A binder for the proteinase inhibitor I42 chagasin domain-containing protein from Comamonadaceae faced a mixed chemical surface. The strands at this site carried valine, isoleucine and phenylalanine close to aspartates and lysines, so nonpolar groups had to be covered in the company of charged ones that are costly to remove from water.

The target sequence was: MACTHIDAQTTGAAPRSSNDSPIPAASHGSISESNAAVFKACAVAPTANGACPLDAVFGLFKLAPNNDVLDFKVSNTVPRAINQNYGWILKLNQKTGKVRVLERMTLPETPKTWGAGGQPYGTSADRKTLSLDVTLTIYDGTISKSWDVANGDPPGHYLISAYVEDSAPVQFEFDVIDPR

The starting design, a 71-residue minibinder, was: MSEEEKERRRARLRGYIVQELAFLEYEREANGEPFSPEELAEIREELYREAEREGGVSREEFDEVFDEVVR

Predicted starting complex, target first:
Amino acid sequence: MACTHIDAQTTGAAPRSSNDSPIPAASHGSISESNAAVFKACAVAPTANGACPLDAVFGLFKLAPNNDVLDFKVSNTVPRAINQNYGWILKLNQKTGKVRVLERMTLPETPKTWGAGGQPYGTSADRKTLSLDVTLTIYDGTISKSWDVANGDPPGHYLISAYVEDSAPVQFEFDVIDPR
Amino acid sequence: MSEEEKERRRARLRGYIVQELAFLEYEREANGEPFSPEELAEIREELYREAEREGGVSREEFDEVFDEVVR
């Protein structure tokens, strides 16, 4: 059974003072350059009525049973181990409120199962891409979303695209690797 | 303050420290290199100042949670 999800609402204290290609553009434009352009657009022309992303990190979560974040390690490599949590954290241009996020995850192979942790989702015709449409609560300018590695998740190269409201997506590439 | 409220406040503080360290690590030019003790000392002071301003956390509780995160 699948992955999970969604615990971006109010897990842990939030911080501070804390593009789209349907096909990964790994062969053409770098994802880091695309993300930088998305962040710059948000910073220089913040939307009057919409949330947009200013920064992002991807990595490994360690979660408490109530989904509080106990730890986070920046990484683009995810061990293929049951219950390994991974995902992203975004800083937004708004400190509070609710925001819609369309998340798409593309896998290297069709998984044996898909899990969904909340909102309606769909899969692509080749069953390699899952789409989730969620509403997240902004906590001190931050939202996050995690997944669990599940039995049947293939090893290989993954892509996640996160569309915050009407902004271009923030993209994350990572490898799921058998630890042996 | 109730014990439940204290636990919620501590969990929020931990999440804040974890997230801010992650963003600082990601944005640092020497990616992958651990923060030096001098860097951690500077980060500790900056994050404490912000946490105190935002929520009035005590220095003692902040230092305890920060140490737990960085070990």
């Amino acid at each position: 059974m699948a992955c999970t999800h969604i615990d971006a609402q109010t897990t842990g204290a939030a911080p501070r003072s804390s593009n789209d290609s349907p096909i990964p553009a790994a062969s053409h434009g770098s994802i880091s350059e695309s993300n930088a352009a998305v962040f710059k657009a948000c910073a220089v022309a913040p939307t009057a009525n919409g949330a947009c992303p200013l920064d992002a990190v991807f990595g490994l979560f360690k979660l408490a049973p109530n989904n509080d974040v106990l730890d986070f390690k920046v990484s683009n490599t995810v061990p293929r181990a049951i219950n390994q949590n991974y995902g992203w954290i975004l800083k937004l241009n708004q400190k509070t409120g609710k925001v819609r996020v369309l998340e798409r995850m593309t896998l290297p192979e069709t998984p044996k199962t898909w899990g969904a942790g909340g909102q309606p989702y769909g899969t692509s015709a080749d069953r390699k891409t899952l789409s989730l449409d969620v509403t997240l609560t902004i906590y001190d300018g931050t939202i996050s979303k995690s997944w669990d590695v599940a039995n049947g998740d293939p090893p290989g190269h993954y892509l996640i695209s996160a569309y915050v409201e009407d902004s271009a997506p923030v993209q994350f590439e990572f490898d799921v690797i058998d630890p042996r | 303050m109730s014990e439940e409220e204290k636990e919620r406040r501590r969990a929020r503080l931990r999440g804040y420290i974890v997230q801010e360290l992650a963003f600082l690590e990601y944005e640092r030019e020497a990616n992958g290199e651990p923060f030096s003790p001098e860097e951690l000392a500077e980060i500790r002071e900056e994050l404490y100042r912000e946490a105190e301003r935002e929520g009035g956390v005590s220095r003692e509780e902040f230092d305890e949670v920060f140490d737990e995160v960085v070990r």

All structures and effects on binding described here came from a model that predicts structure, and none was measured in a laboratory. The binder's first helix lay across the target's strands, while its second passed near target Asp140. Each mutant was made from the best design so far, the incumbent, and compared with it.

After mutation of phenylalanine 23 to leucine and glutamate 50 to histidine, the predicted affinity was lower. Phe23 had rested against target Asp55, Ala56, Val57, Ile89 and Lys91, and the smaller leucine reached all but Lys91. The binder shifted, bringing Ala11 against target Asp68 but breaking the salt bridge from Glu20 to target Lys91, while His50 only grazed target Asp140. Losing hold of the lysine plausibly explained the decline.

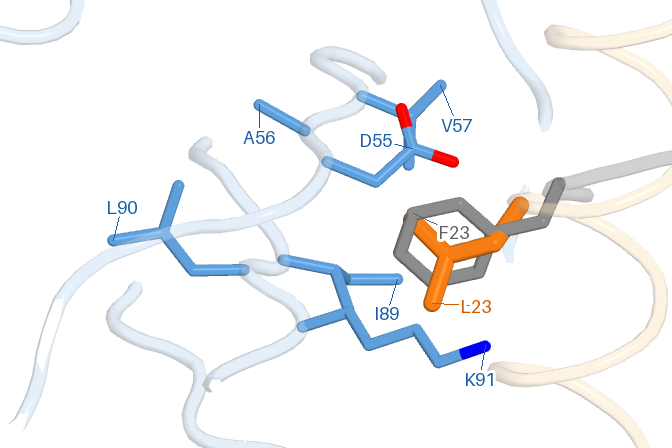
Phenylalanine 23 to leucine near target Val57, Ile89 and Lys91, with the old side chain gray, the new one orange and target residues blue. Throughout, dashed lines are the polar contacts of just the one model drawn; only those that persist from model to model count as bonds in the text.

Under the mutations phenylalanine 23 to tyrosine and glutamate 25 to tyrosine, the modelled affinity moved sharply downward. No reliable bound arrangement emerged, so new contacts could not be read. The added hydroxyl at position 23 may have been buried without a partner, although replacing Glu25, which had touched target Val74, could also have contributed.

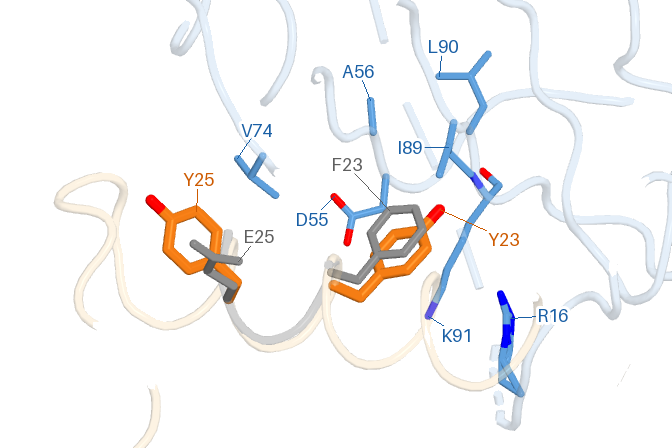
Phenylalanine 23 and glutamate 25 to tyrosine, laid onto the earlier pose near target Val74, Ile89 and Lys91.

Changing glutamate 20 to isoleucine and glutamate 50 to glycine was predicted to be strongly detrimental to binding. The binder could not be placed with confidence. Isoleucine could not replace the charge that had paired with target Lys91, and glycine, with its flexible backbone, may have weakened the second helix.

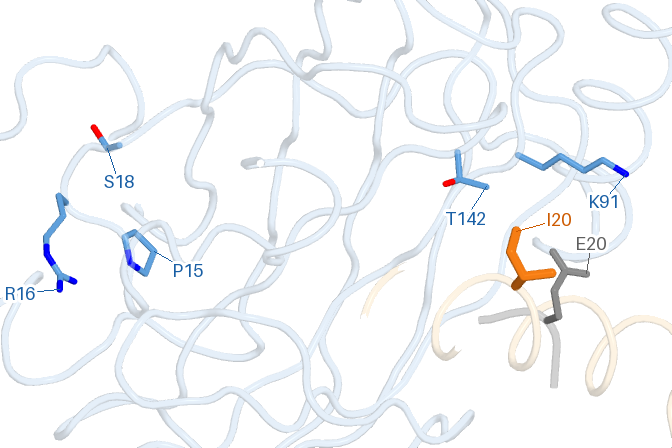
Glutamate 20 to isoleucine near target Lys91 and Thr142.

After mutation of glutamate 25 to glutamine and glutamate 50 to arginine, the computed affinity was about the same, and the incumbent stayed. In a shifted pose, position 25 let go of target Val74 and binder Tyr26 took up that contact, perhaps in compensation. Arg50 brought a positive charge near target Lys91 without an evident net cost.

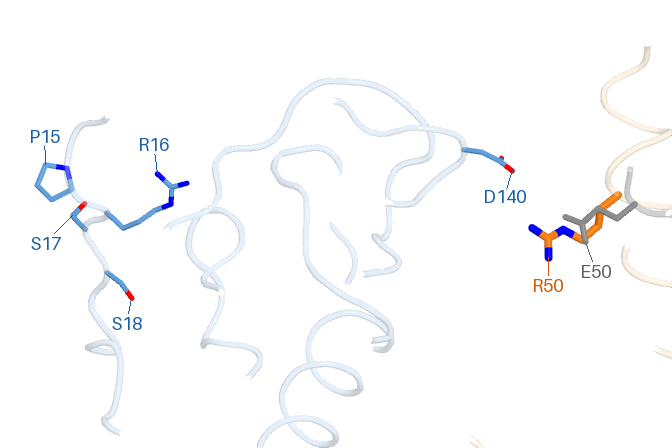
Glutamate 50 to arginine near target Arg16 and Asp140.

Under the mutations glutamate 20 to arginine and glutamate 27 to aspartate, the predicted affinity moved downward. Arg20 gave up the salt bridge to target Lys91 and found no lasting partner, while Asp27 still held a negative charge near target Asp55. An attraction had apparently been removed with a repulsion left in place, and a new contact between binder Tyr26 and target Val74 did not make up the difference.

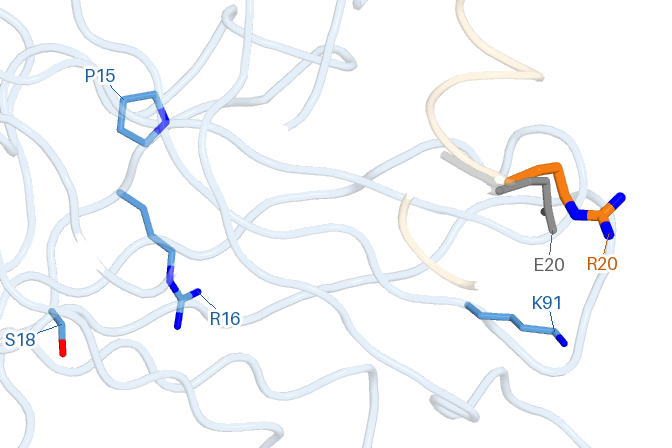
Glutamate 20 to arginine near target Arg16 and Lys91.

Changing valine 18 to tryptophan and phenylalanine 23 to histidine was expected to be highly detrimental to binding. The model gave no trustworthy complex. Tryptophan may have been too bulky where Val18 had met target Asp71 and Phe72, and histidine offered a smaller, more polar ring to target Val57 and Ile89.

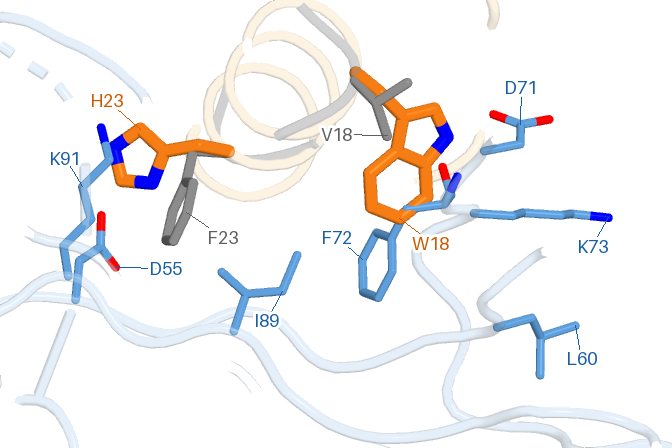
Valine 18 to tryptophan and phenylalanine 23 to histidine, laid onto the earlier pose near target Asp71, Phe72 and Ile89.

After mutation of arginine 8 to histidine and phenylalanine 23 to arginine, the predicted affinity was far lower. The binder's position became uncertain. Arg8 had made no steady contact, so suspicion fell on position 23, where a flexible cation replaced a nonpolar ring beside the positive target Lys91.

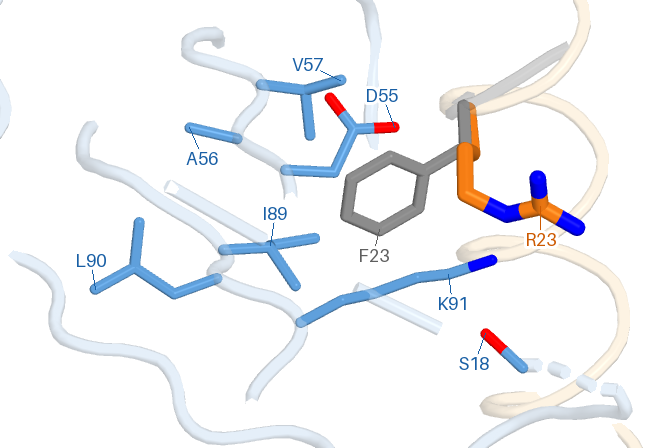
Phenylalanine 23 to arginine, laid onto the earlier pose near target Asp55, Ile89 and Lys91.

Under the mutations tyrosine 16 to asparagine and alanine 22 to glycine, the computed affinity fell steeply. No dependable pose remained. Glycine removed the methyl group that had lain against target Phe72. Tyr16 had lacked a steady target partner, but both new residues are poor helix formers and may have loosened the helix that carried the interface.

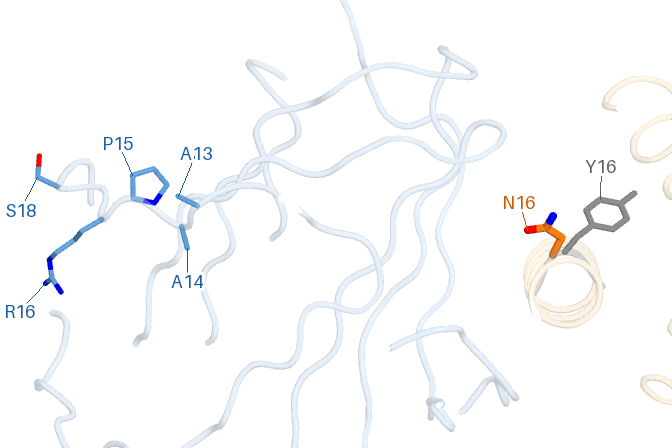
Tyrosine 16 to asparagine near target Ala14, Pro15 and Arg16.

Changing phenylalanine 23 to arginine and glutamate 27 to leucine was predicted to harm binding severely. Leucine removed the like charge beside target Asp55, yet the model could not settle on a complex. Arg23 had now fared badly with different companions, which suggested that the nearby target aspartate did not make this a suitable place for a cation.

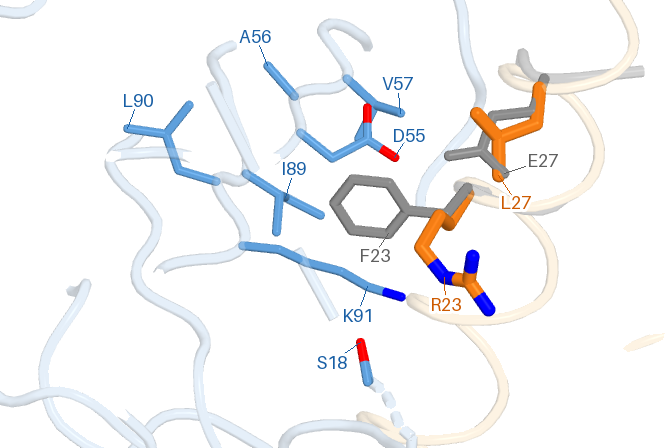
Phenylalanine 23 to arginine and glutamate 27 to leucine, laid onto the earlier pose near target Asp55, Val57 and Lys91.

After mutation of leucine 13 to valine and arginine 14 to isoleucine, the modelled affinity was much lower. Arg14 had lain along target Leu70 and hydrogen bonded to its backbone, a bond that an isoleucine side chain cannot make. Adjacent beta-branched residues may also have strained the helix, but without a credible pose these explanations remained conjecture.

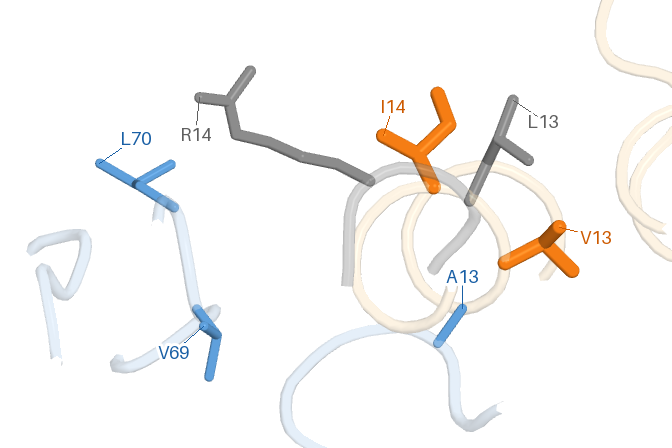
Leucine 13 to valine and arginine 14 to isoleucine, laid onto the earlier pose near target Val69 and Leu70.

Under the mutations glycine 15 to methionine and glutamine 19 to isoleucine, the predicted affinity moved upward. Gly15 had scarcely reached target Val69, whereas Met15 packed against both Asp68 and Val69. As the pose adjusted, position 19 exchanged target Thr142 for the nonpolar Ile89. Greater hydrophobic burial and a steadier helix were plausible causes, though neither mutation was tested alone. This mutant became the incumbent.

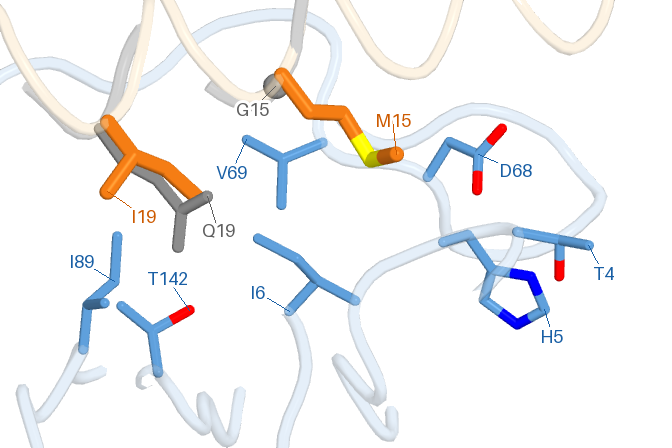
Glycine 15 to methionine and glutamine 19 to isoleucine near target Asp68, Val69, Ile89 and Thr142.

Changing glutamate 20 to aspartate and phenylalanine 23 to histidine was expected, relative to the new incumbent, to be very detrimental to binding. The bound geometry was unresolved. Both original residues had engaged target Lys91, so a shorter acid and a more polar ring may have undermined the same patch together.

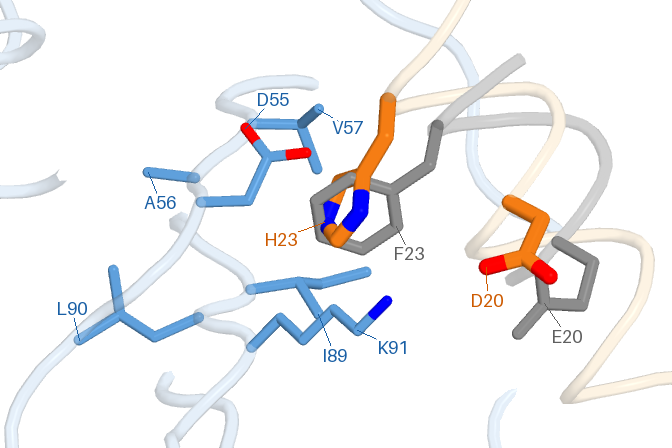
Glutamate 20 to aspartate and phenylalanine 23 to histidine near target Val57, Ile89 and Lys91.

After mutation of alanine 11 to tyrosine and methionine 15 to serine, the computed affinity was essentially unchanged. Ala11 had only brushed target Asp68, whereas Tyr11 covered Asp68 and Leu70. Ser15 lost target Asp68 but kept Val69 and hydrogen bonded to its backbone, and binder Glu25 left target Val74. Gains and losses seemed to cancel, and the incumbent kept Met15.

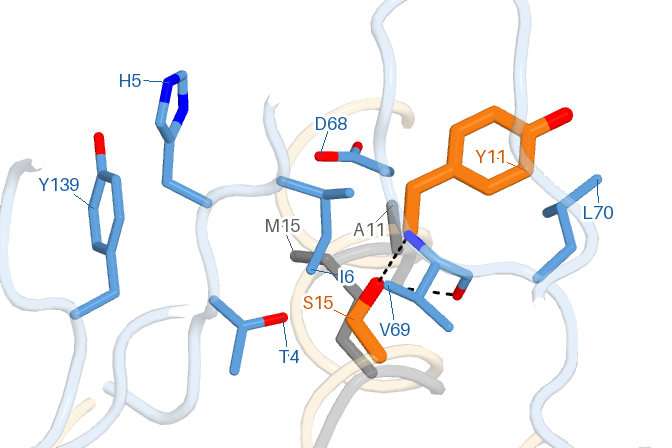
Alanine 11 to tyrosine and methionine 15 to serine near target Asp68, Val69 and Leu70.

Under the mutations glutamate 25 to alanine and glutamate 54 to proline, the predicted affinity hardly moved. Ala25 retained only a faint contact with target Val74, and Pro54 removed a negative charge near target Asp140. Either both positions mattered little, or the electrostatic relief was offset by lost packing and proline's cost to the helix. Neither mutation was kept.

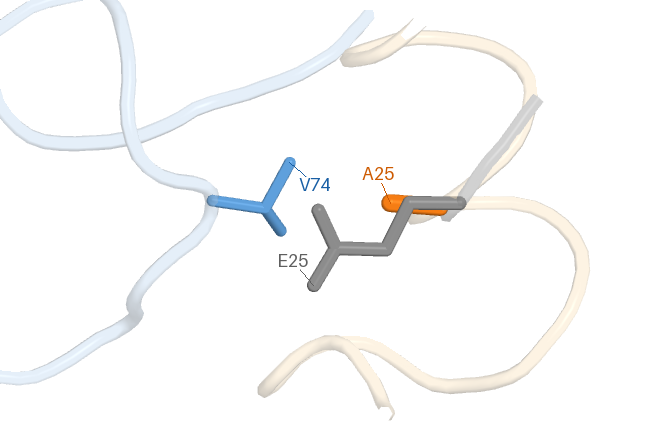
Glutamate 25 to alanine beside target Val74.

Changing valine 18 to glutamate and glutamate 54 to arginine was predicted to be strongly detrimental to binding. Glu18 replaced packing on target Asp71 and Phe72 with a like charge beside Asp71. The binder shifted: Arg14 lost its hold on target Leu70, Met15 slid from target Asp68 to Leu70, and Tyr26 reached target Phe58. Arg54 formed a salt bridge with target Asp140 but also approached the positive target Lys95. The disruption around position 18 probably outweighed the new bridge.

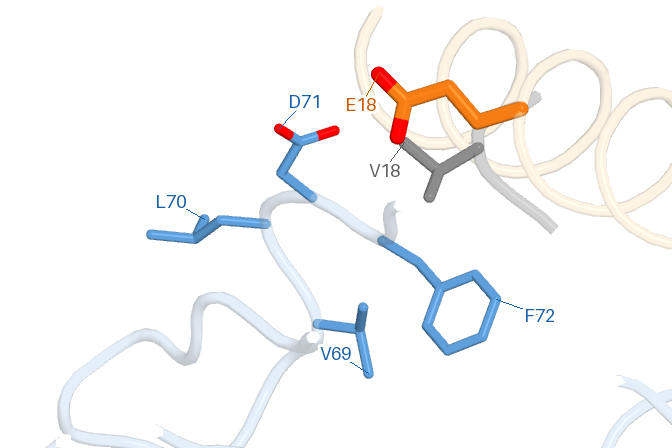
Valine 18 to glutamate near target Leu70, Asp71 and Phe72.

After mutation of alanine 30 to asparagine and glycine 55 to methionine, the modelled affinity was higher. Direct contacts explained little, since Asn30 sat in a loop without a steady partner and Met55 merely skimmed target Asp140. The pose shifted, however, so that binder Arg12 formed a salt bridge with Asp140 while binder Glu25 left target Val74. Replacing glycine may have firmed the second helix, but the mutations were not separated. Both were carried forward.

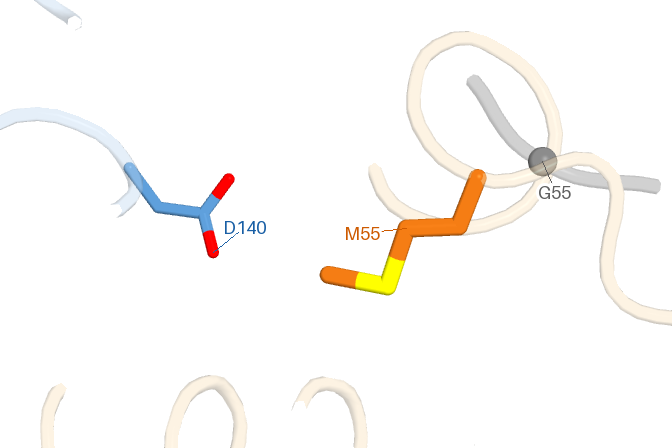
Glycine 55 to methionine beside target Asp140.

Under the mutations tyrosine 16 to tryptophan and valine 18 to isoleucine, the predicted affinity stayed about level. Ile18 preserved the packing on target Asp71 and Phe72, Trp16 reached target Asp140, and Glu25 regained target Val74, but Arg14 no longer packed against target Leu70. The extra bulk brought no clear benefit, and the incumbent was retained.

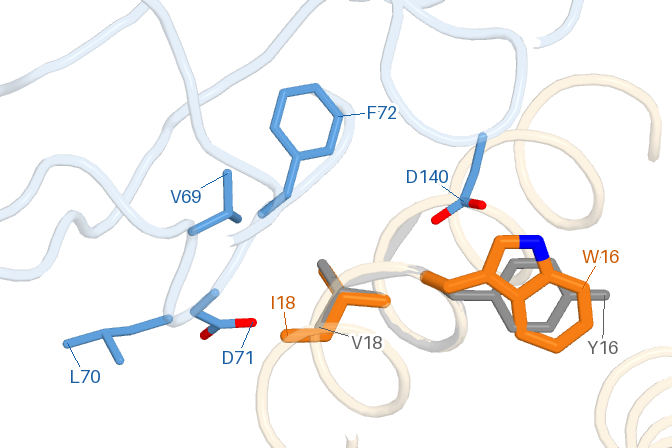
Tyrosine 16 to tryptophan and valine 18 to isoleucine near target Asp71, Phe72 and Asp140.

The best design thus carried Met15, Ile19, Asn30 and Met55, and was predicted to bind far better than the start, with a confidently modelled interface. Its sequence was: MSEEEKERRRARLRMYIVIELAFLEYERENNGEPFSPEELAEIREELYREAEREMGVSREEFDEVFDEVVR

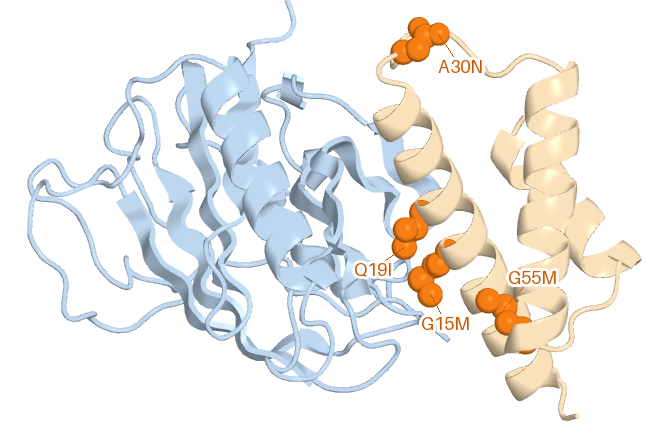
The final complex, with the target pale blue, the binder pale orange and side chains that differ from the start as orange spheres.

The predictions favored a helix presenting a nonpolar face to the target's strands. On that face, Phe23 covered target Val57, Ile89 and Lys91, Ile19 joined it on Ile89, and Tyr26 lay against target Val57 and Val74. Ala22 and a valine or isoleucine at position 18 suited target Phe72. Met15 fitted the target loop at Asp68 and Val69, although serine served comparably when accompanied by Tyr11.

Around that face, the predictions favored complementary polar groups, notably Glu20 for target Lys91, Arg14 for the backbone of target Leu70, and Arg12 for target Asp140. The final model also paired binder Arg8 with target Asp68 and binder Glu50 with target Lys95, whereas packing by Glu25 appeared dispensable. The predictions disfavored mutants that replaced Phe23, Glu20 or Arg14, put an acid or a very large ring at position 18, or introduced glycine into a helix. Because mutations always came in pairs, these preferences remained inferences, best supported for Phe23 and Glu20.